# Designing a minibinder against a DUF1579 domain-containing protein

The target is a DUF1579 domain-containing protein, and the binder is a 72-residue minibinder.

Target sequence: MNALDQGLARGFHAALGAPGRAADIDAAHDLYGRLVGSWDMDVLHYRVDVRERHLTGEIHFGWALEGRAVQDVWIMPRRTERGASRQPGFDMYGTTLRVWDPAIEAWRVTYINPANGQRDELIGRRIGRDIVQIGTHANGTPIRWNFTDITDDAFRWTGVALAPDGVTWNLEGEFVARRRRG

Starting binder sequence: DDEDRDFALRLARRIRRYLDEHPGVFSERERRAIREALDAGENAADDEVDDEAVELWDLLYRVEVKIRRAAQ

Computed backbone of the complex, before any changes:
């Protein structure tokens, strides 16, 4: 590791991450902490149905910014495969920042993917057993990005967008995640 | 559960307040559609509450966006 890499590890990377939730965020509001850690995912839908392509990826969640945010990284294909296994139109490397906002009794959620310029804003809350996130694409299209079937070791994620008819919700993404062992 | 029903009822009250406070922002057709959605959420059966809470939450979000846009 060269001197620049050591400086980033002690500086930027250490400043970004946090060991846990900030003490002043009530446990009852801790919506995303249960997701912290690393996950392997199967990609069932990404813009189109891709079950037959057997696409896989990885997801990492962590506390950030003094425990006042949960941040994630969603990666397809896995980092170890990105040099050799890339398929045009089926790659992803994006991040989400999630911050509790007591004024709206919900988490504010911002997704950014530098590779394609995607920037989406949502708000998240528990409804029933699910993590429900509602919001818009940058162009104003309503979206819902939900975590369902959540256990300590698995979850399903779906992303839908409202069609121009104002009634039909079109599937944009569907992932099944399993917590990474080790 | 009872928490999700309480949330749905709070959402419905907030949406009704917005409609009352911003009479010029919504057409009569829009007002009827919104009131029908509010009634559905307020009267949801136990096995419908989670879905209706999501629908009302999404509706509140869109109502607030329209109000902000009309104020600009």
């Amino acid at each position: 590791m060269n001197a620049l890499d050591q400086g980033l590890a002690r500086g930027f990377h250490a400043a970004l991450g946090a060991p846990g939730r900030a003490a002043d965020i009530d446990a009852a509001h801790d919506l995303y902490g249960r997701l912290v850690g690393s996950w392997d995912m199967d990609v069932l839908h990404y813009r189109v149905d891709v079950r037959e392509r057997h696409l896989t990826g990885e997801i990492h969640f962590g506390w950030a910014l003094e425990g006042r945010a949960v941040q994630d990284v969603w990666i397809m294909p896995r980092r170890t495969e990105r040099g050799a296994s890339r398929q045009p139109g089926f790659d992803m490397y994006g991040t989400t920042l999630r911050v509790w906002d007591p004024a709206i009794e919900a988490w504010r959620v911002t997704y950014i993917n530098p590779a394609n310029g995607q920037r989406d804003e949502l708000i998240g809350r528990r409804i029933g057993r699910d993590i429900v996130q509602i919001g818009t694409h940058a162009n104003g299209t309503p979206i819902r990005w939900n975590f369902t079937d959540i256990t300590d070791d698995a979850f399903r994620w779906t992303g839908v967008a409202l069609a121009p008819d104002g009634v039909t919700w079109n599937l944009e993404g569907e992932f099944v995640a399993r917590r990474r062992r080790g | 559960d009872d928490e999700d029903r309480d949330f749905a009822l709070r959402l419905a009250r907030r949406i009704r307040r917005y409609l009352d406070e911003h009479p010029g922002v919504f057409s009569e057709r829009e007002r009827r559609a919104i009131r029908e959605a509010l009634d559905a959420g307020e009267n949801a059966a136990d096995d419908e509450v989670d879905d209706e809470a999501v629908e009302l939450w999404d509706l509140l979000y869109r109502v607030e966006v329209k109000i902000r846009r009309a104020a600009q």

Structures and binding outcomes alike were computed with a structure prediction model; nothing here was measured in the lab.

## Trial 1: Glu3Ile, Phe7Asn and Arg10Met

All three changes sat on the binder's first helix. Glu3 formed a salt bridge with the target's Arg126, and Phe7 lay against Arg125 and Ile127. Arg10 paired with the target's Glu105 but also sat near Arg125, a like charge.

The triple variant ranked far worse than the starting design, which stayed the running best. The model could no longer place the complex with confidence, so no new contacts can be read. Losing the Glu3 charge and the greasy Phe7 ring together probably hurt, but the trial cannot divide the blame among the three.

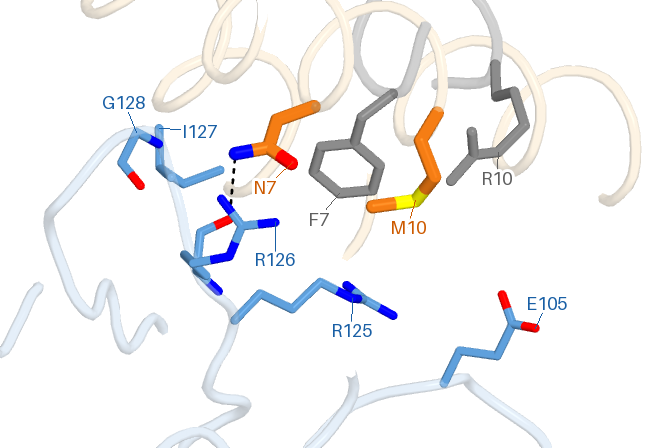
Phe7Asn and Arg10Met near target residues Glu105, Arg125, Arg126, Ile127 and Gly128, with old side chains in gray, new ones in orange and the target's residues in blue. Each close-up shows one of several predicted models, with close polar atoms joined by dashes; a bond that most other predictions lack is treated as absent in the text.

## Trial 2: Glu55His

Glu55, on the binder's third helix, made a salt bridge with the target's Arg144.

With histidine there, the modelled interaction got weaker, and the starting design remained the running best. His55 made only slight contact with Arg144. The likely reason is charge: glutamate is negative and attracts arginine, while histidine is neutral or positive.

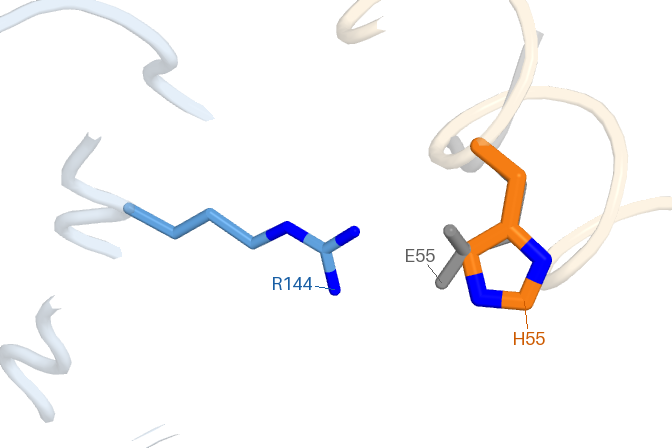
Glu55His beside the target's Arg144.

## Trial 3: Tyr61His

Tyr61, further along the third helix, packed against Ile123, Ile134, Gly135 and Thr136 of the target.

The histidine variant was a poorer predicted binder and was not kept. His61 held on to Thr136 alone. Elsewhere, the binder's Phe7 and Ala53 lost their packing on Ile127, and Arg10 lost its salt bridge with Glu105. A smaller, more polar ring probably covers the two isoleucines less well.

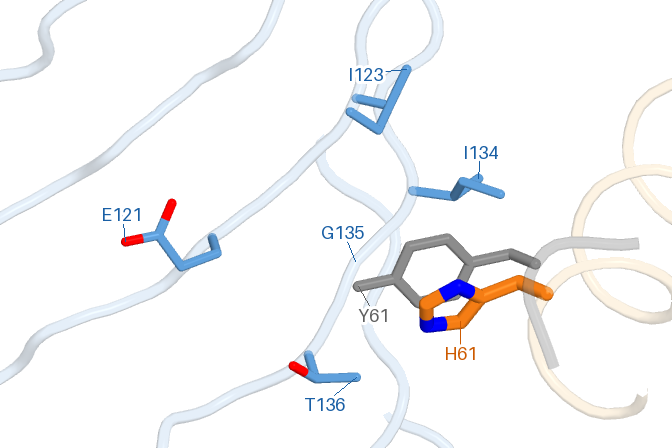
Tyr61His near target residues Glu121, Ile123, Ile134, Gly135 and Thr136.

## Trial 4: Arg62Ile

Arg62, next along the third helix, made no favorable contact in the starting design. It sat close to the target's Arg144, positive beside positive.

Isoleucine made a better predicted binder, and this design became the running best. Ile62 packed against Leu162 and Trp169, while the binder's Tyr61 and Val65 both gained contact with Pro142. There were losses too: Arg10's salt bridge with Glu105, Glu55's with Arg144, and Trp57's contact with Gly124. Trading a repelled charge for a greasy side chain beside greasy target residues probably outweighed them.

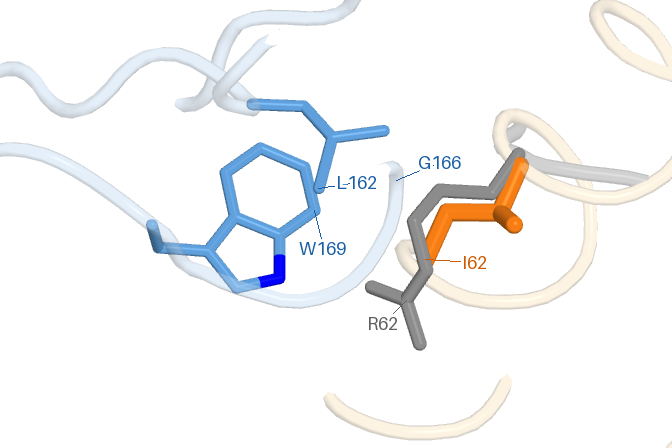
Arg62Ile near target residues Leu162, Gly166 and Trp169, with the old binder laid onto the new pose.

## Trial 5: Phe7Gln, Arg10Ser and Asp58Glu

In the running best, Phe7 still packed on Arg125 and Ile127, and Arg10 still sat near the like charge of Arg125. Asp58, on the third helix, formed a salt bridge with Arg144 and also touched Trp169.

Together the changes ranked far worse, and the running best stood. The complex again lost its confident placement, leaving no new contacts to compare. Asp58Glu keeps the negative charge, so replacing the Phe7 ring with a polar side chain is a plausible cause, though the trial does not isolate it.

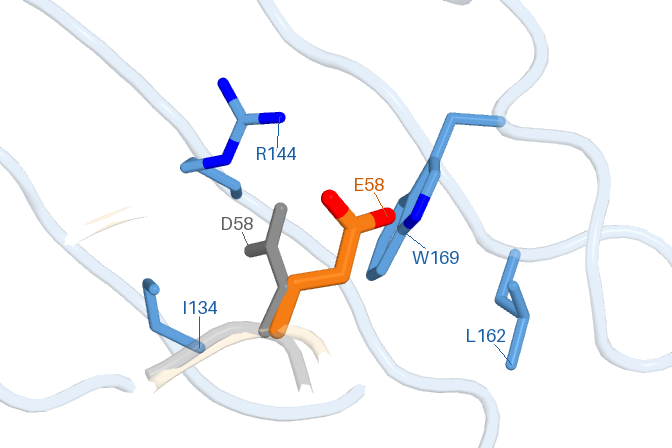
Asp58Glu near target residues Ile134, Arg144, Leu162 and Trp169, with the variant laid onto the earlier design's pose.

## Trial 6: Asp20Ala

Asp20 lies on the first helix and had no steady contact with the target.

Removing its charge left the predicted affinity about where it was, so the running best did not change. Ala20 touched nothing on the target either, which fits a position outside the interface.

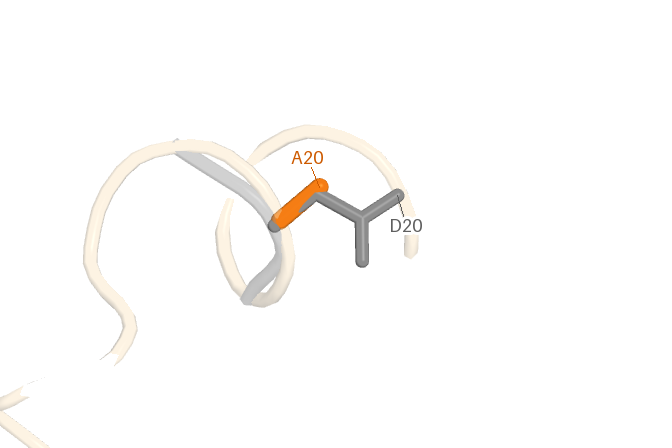
Asp20Ala, with no target residue close enough to be drawn.

## Trial 7: Tyr61His

This was the same swap as in trial 3, now made beside Ile62. Tyr61 packed on Ile134, Gly135, Thr136 and Pro142, and its side chain hydrogen-bonded to the backbone of Ile134.

This time the variant ranked level with the running best, which was kept. His61 held all four packing contacts and moved its hydrogen bond to the backbone of Gly135, while Val65 let go of Pro142. Histidine can both pack and hydrogen-bond, which may be why it passed here; the cost of this change seems to depend on the surrounding residues.

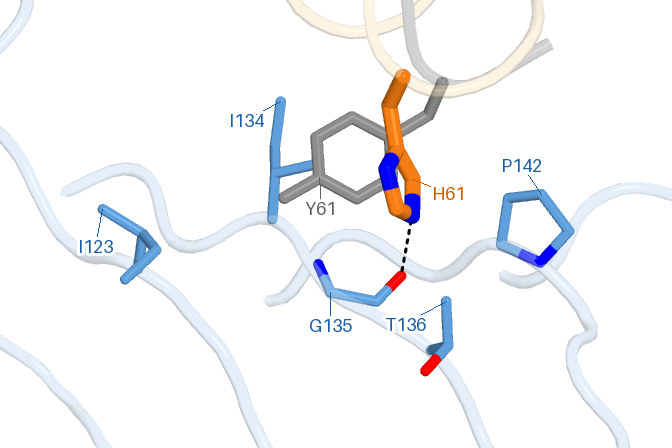
Tyr61His near target residues Ile123, Ile134, Gly135, Thr136 and Pro142.

## Trial 8: Asp58Thr

Asp58 was still paired with Arg144 through a salt bridge, and it packed on both Arg144 and Trp169.

Threonine was expected to hurt, and the running best stayed in place. Thr58 kept a hydrogen bond to Arg144 and its contact with Trp169, but no charge. Some neighbors gained: Glu55 regained its salt bridge with Arg144, Trp57 touched Gly124 and Ile62 touched Pro142. On the first helix, however, Asp1 lost a salt bridge with Arg126 and Asp4 its packing on Ile127. The missing negative charge opposite Arg144 is the likeliest reason.

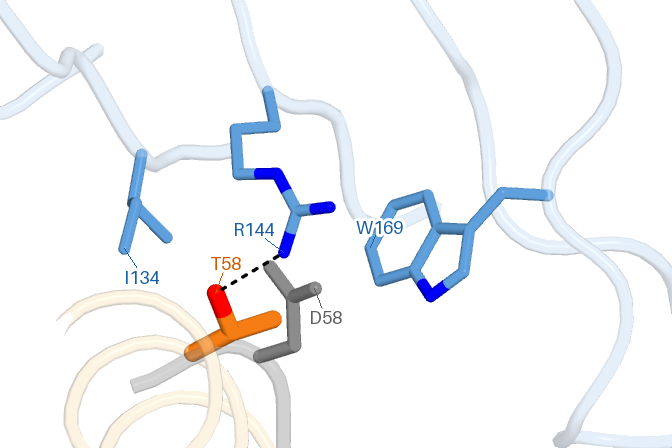
Asp58Thr near target residues Ile134, Arg144 and Trp169.

## Trial 9: Asp58Asn

The same aspartate was replaced again, this time by a side chain of nearly identical size but no charge.

Predicted affinity was lower, and the change was dropped. Asn58 still hydrogen-bonded to Arg144 and packed on Arg144 and Trp169. Nearby, Tyr61 lost Pro142 and Ile62 lost Trp169. With the size almost unchanged, the result again points to the value of the negative charge in this setting.

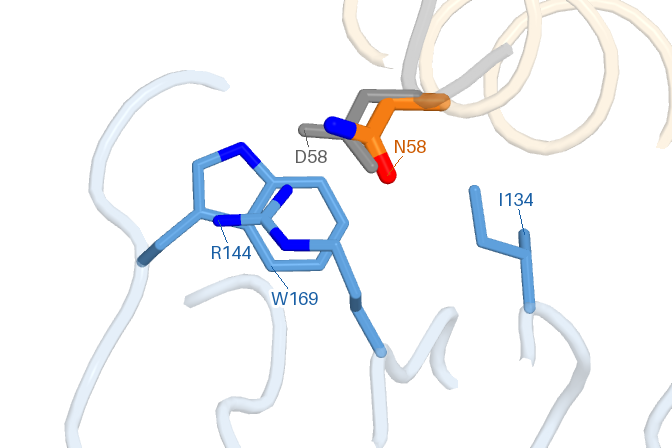
Asp58Asn near target residues Ile134, Arg144 and Trp169.

## Trial 10: Asp50Pro, Asp58Thr and Val65Leu

All three positions are on the third helix. Asp50 packed on Ile127, Asp58 held its salt bridge with Arg144, and Val65 touched Pro142.

The combination ranked better and became the running best. Pro50 packed on Gly128, Thr58 hydrogen-bonded to Arg144 and packed on Trp169, and Leu65 made slight contact with Thr136, Gly140 and Pro142. Glu55 recovered its salt bridge with Arg144, Trp57 touched Gly124, and Arg69's side chain hydrogen-bonded to the backbone of Gly140. Asp1's salt bridge with Arg126 and Ala53's packing on Ile127 were lost. Asp58Thr had ranked worse alone, so the gain probably depends on Pro50, Leu65 or the combination; which one is unresolved.

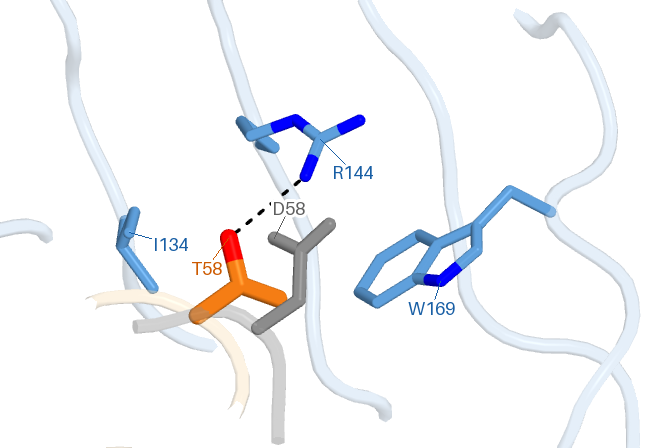
Asp58Thr near target residues Ile134, Arg144 and Trp169.

## Trial 11: Asp4Thr, Ala53Val and Leu65Val

Asp4, on the first helix, had a side-chain hydrogen bond to the backbone of Gly128. On the third helix, Ala53 grazed Ile127, and Leu65 lightly touched Thr136, Gly140 and Pro142.

This trio was a far poorer predicted binder, and the running best held. Val53 did pack on Ile127, but Thr4 and Val65 had no steady contact. Glu3 also lost its salt bridge with Arg126, Trp57 its packing on Ile127, and Ile62 its packing on Trp169. The missing Asp4 interaction may have mattered, but the changes cannot be separated.

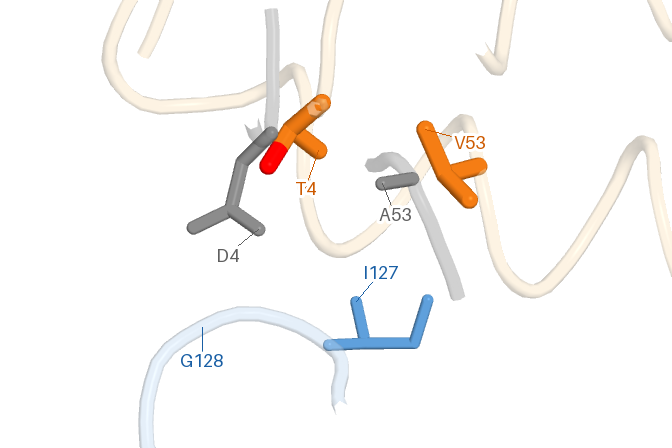
Asp4Thr and Ala53Val near target residues Ile127 and Gly128.

## Trial 12: Glu3Leu, Phe7His and Trp57Arg

Glu3 was paired with Arg126, and Phe7 packed on Arg125 and Ile127. Trp57, on the third helix, had the broadest contact of any binder residue, spanning Ile123, Gly124, Arg125, Ile127, Val132 and Ile134.

Predicted affinity fell far below that of the running best, which was retained. No confident placement of the complex remained. Arginine puts a positive charge where a large aromatic side chain had covered greasy residues, a likely contributor, although all three changes came together.

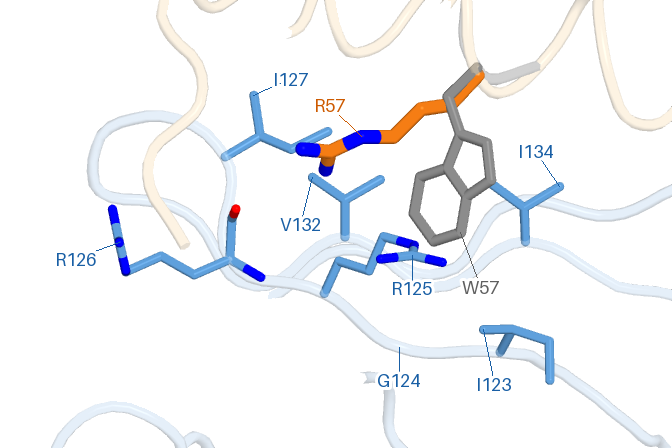
Trp57Arg near target residues Ile123, Gly124, Arg125, Arg126, Ile127, Val132 and Ile134, with the variant laid onto the earlier design's pose.

## Trial 13: Ala53Phe

Ala53 made only slight contact with the target's Ile127.

Phenylalanine, tested alone, ranked far worse, and the running best was unchanged. Phe53 packed firmly on Ile127, and Arg69 gained packing on Gly140. In exchange, the first helix lost three contacts: Glu3 with Arg126, Asp4 with the Gly128 backbone, and Phe7 with Ile127. The large ring probably crowds a spot that suits a small side chain.

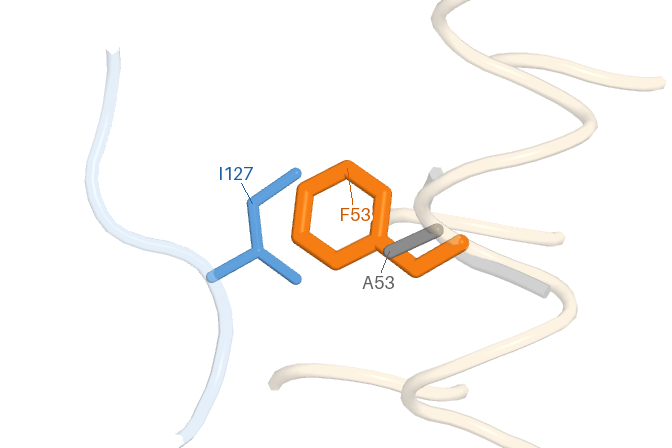
Ala53Phe beside the target's Ile127.

## Trial 14: Leu38Val, Asp39Arg and Ile62Arg

Leu38 and Asp39, on the second helix, had no steady target contact. Ile62 packed on Leu162 and Trp169.

The modelled interaction weakened, and the running best carried on. The two second-helix positions still touched nothing. Arg62 kept Leu162 and hydrogen-bonded to the backbone of Gly166, but lost Trp169. Glu55's salt bridge with Arg144 and Arg69's hydrogen bond to Gly140 disappeared as well. Swapping a greasy side chain for a charged one is the likeliest cause, in line with trial 4.

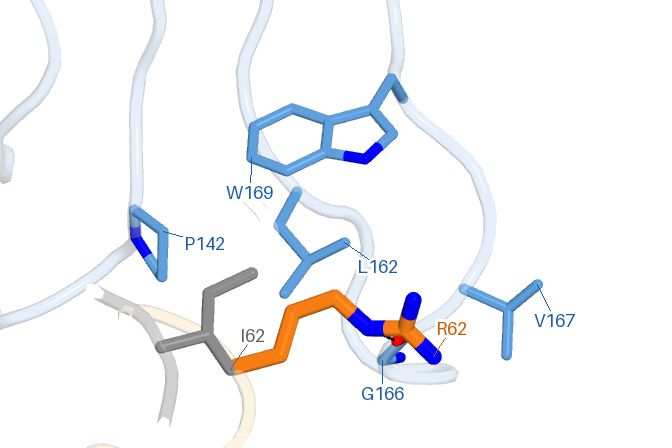
Ile62Arg near target residues Pro142, Leu162, Gly166, Val167 and Trp169.

## Trial 15: Trp57Ala

Trp57 still covered the same six target residues, from Ile123 to Ile134.

Cutting it back to alanine ranked worse, and the running best remained. Ala57 only grazed Ile127 and Ile134, and Ile62 lost Trp169, though Thr58 gained packing on Arg144. Losing a large aromatic surface over greasy residues is the probable reason.

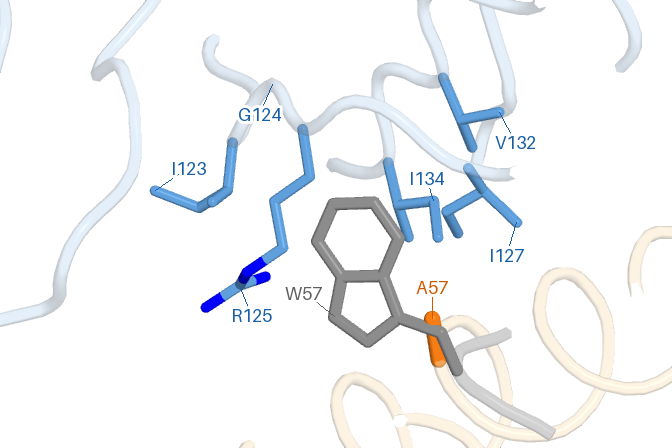
Trp57Ala near target residues Ile123, Gly124, Arg125, Ile127, Val132 and Ile134.

## Trial 16: Arg29Ala, Trp57Ala and Tyr61His

Arg29, on the second helix, had no steady target contact. Trp57 had its broad packing, and Tyr61 packed on Ile134, Gly135 and Thr136.

The triple variant came out about even with the running best, which was kept. Ala57 grazed only Ile134. His61 packed on Ile134 and Gly135 and hydrogen-bonded to Thr136 and the Gly135 backbone. Those polar contacts may offset part of the tryptophan's loss, but the contacts do not fully explain why this variant held level when Trp57Ala alone did not.

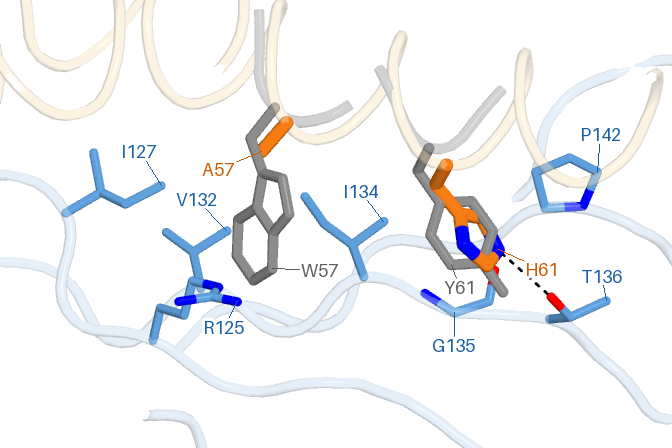
Tyr61His and Trp57Ala near target residues Arg125, Ile127, Val132, Ile134, Gly135, Thr136 and Pro142.

## Trial 17: Asp20Ala

Trial 6's change was repeated in the newer running best, where Asp20 still had no steady target contact.

Again the prediction barely moved, and the running best stayed. Ala20 made no contact either, consistent with a residue away from the interface.

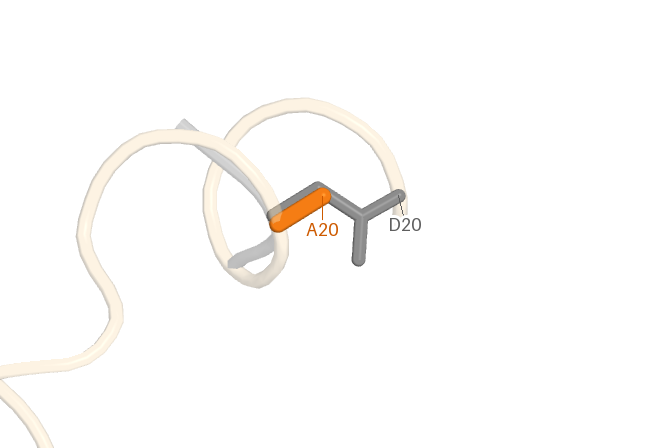
Asp20Ala, with no target residue close enough to be drawn.

## Trial 18: Ala53Pro, Tyr61Asp and Leu65Ser

Ala53 grazed Ile127, Tyr61 packed on Ile134, Gly135 and Thr136, and Leu65 lightly touched Thr136, Gly140 and Pro142.

Together these changes were expected to hurt badly, and the running best was not replaced. Pro53 packed on Ile127, Asp61 kept only Ile134, and Ser65 had no steady contact. Pro50, Ile62 and Arg69 lost their contacts with Gly128, Trp169 and Gly140. A charged aspartate against Ile134 is a poor match and may have contributed, but no single change can be blamed.

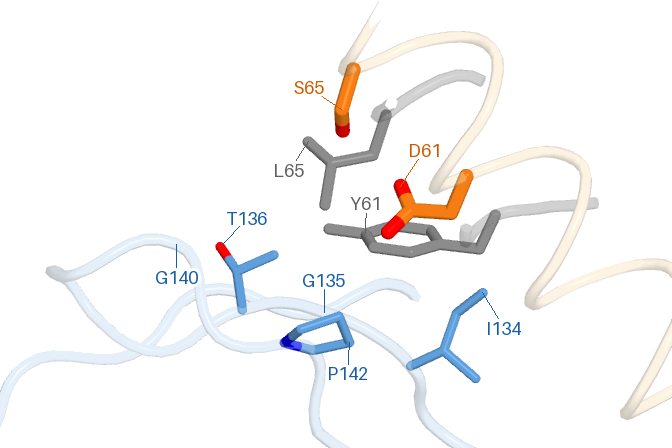
Tyr61Asp and Leu65Ser near target residues Ile134, Gly135, Thr136, Gly140 and Pro142.

## The best design

The best design was the one from trial 10. It carries Asp50Pro, Asp58Thr, Arg62Ile and Val65Leu, and it ranked far better than the start, with a confidently predicted interface.

Final binder sequence: DDEDRDFALRLARRIRRYLDEHPGVFSERERRAIREALDAGENAADDEVPDEAVELWTLLYIVELKIRRAAQ

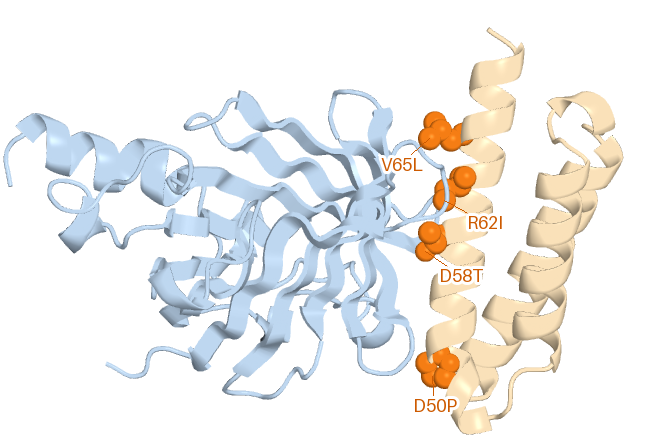
The whole final complex, with the target in pale blue, the binder in pale orange and the side chains that differ from the start as orange spheres.

## What this target wants from a binder

The predictions favor a third helix with a greasy face. Position 57 is best filled by a large aromatic side chain over Ile123, Ile127, Val132 and Ile134; alanine alone ranked worse, though it was tolerated in one combination. Position 62 favors a greasy side chain such as isoleucine against Leu162 and Trp169, and arginine is best avoided there. Position 61 suits tyrosine, with histidine acceptable in some settings. Position 53 should stay small: phenylalanine alone ranked far worse, and valine and proline appeared only in combinations that failed in the model.

Around Arg144, a negative charge at position 55 is favored. At position 58, aspartate beat threonine and asparagine in single swaps, yet threonine is part of the best design, so that choice depends on its neighbors.

On the first helix, Glu3 facing Arg126, Asp4 facing the Gly128 backbone and Phe7 over Ile127 are worth keeping. They were changed only in groups, so their individual value is unproven, as are the separate contributions of Pro50 and Leu65. Position 20 appears free to vary.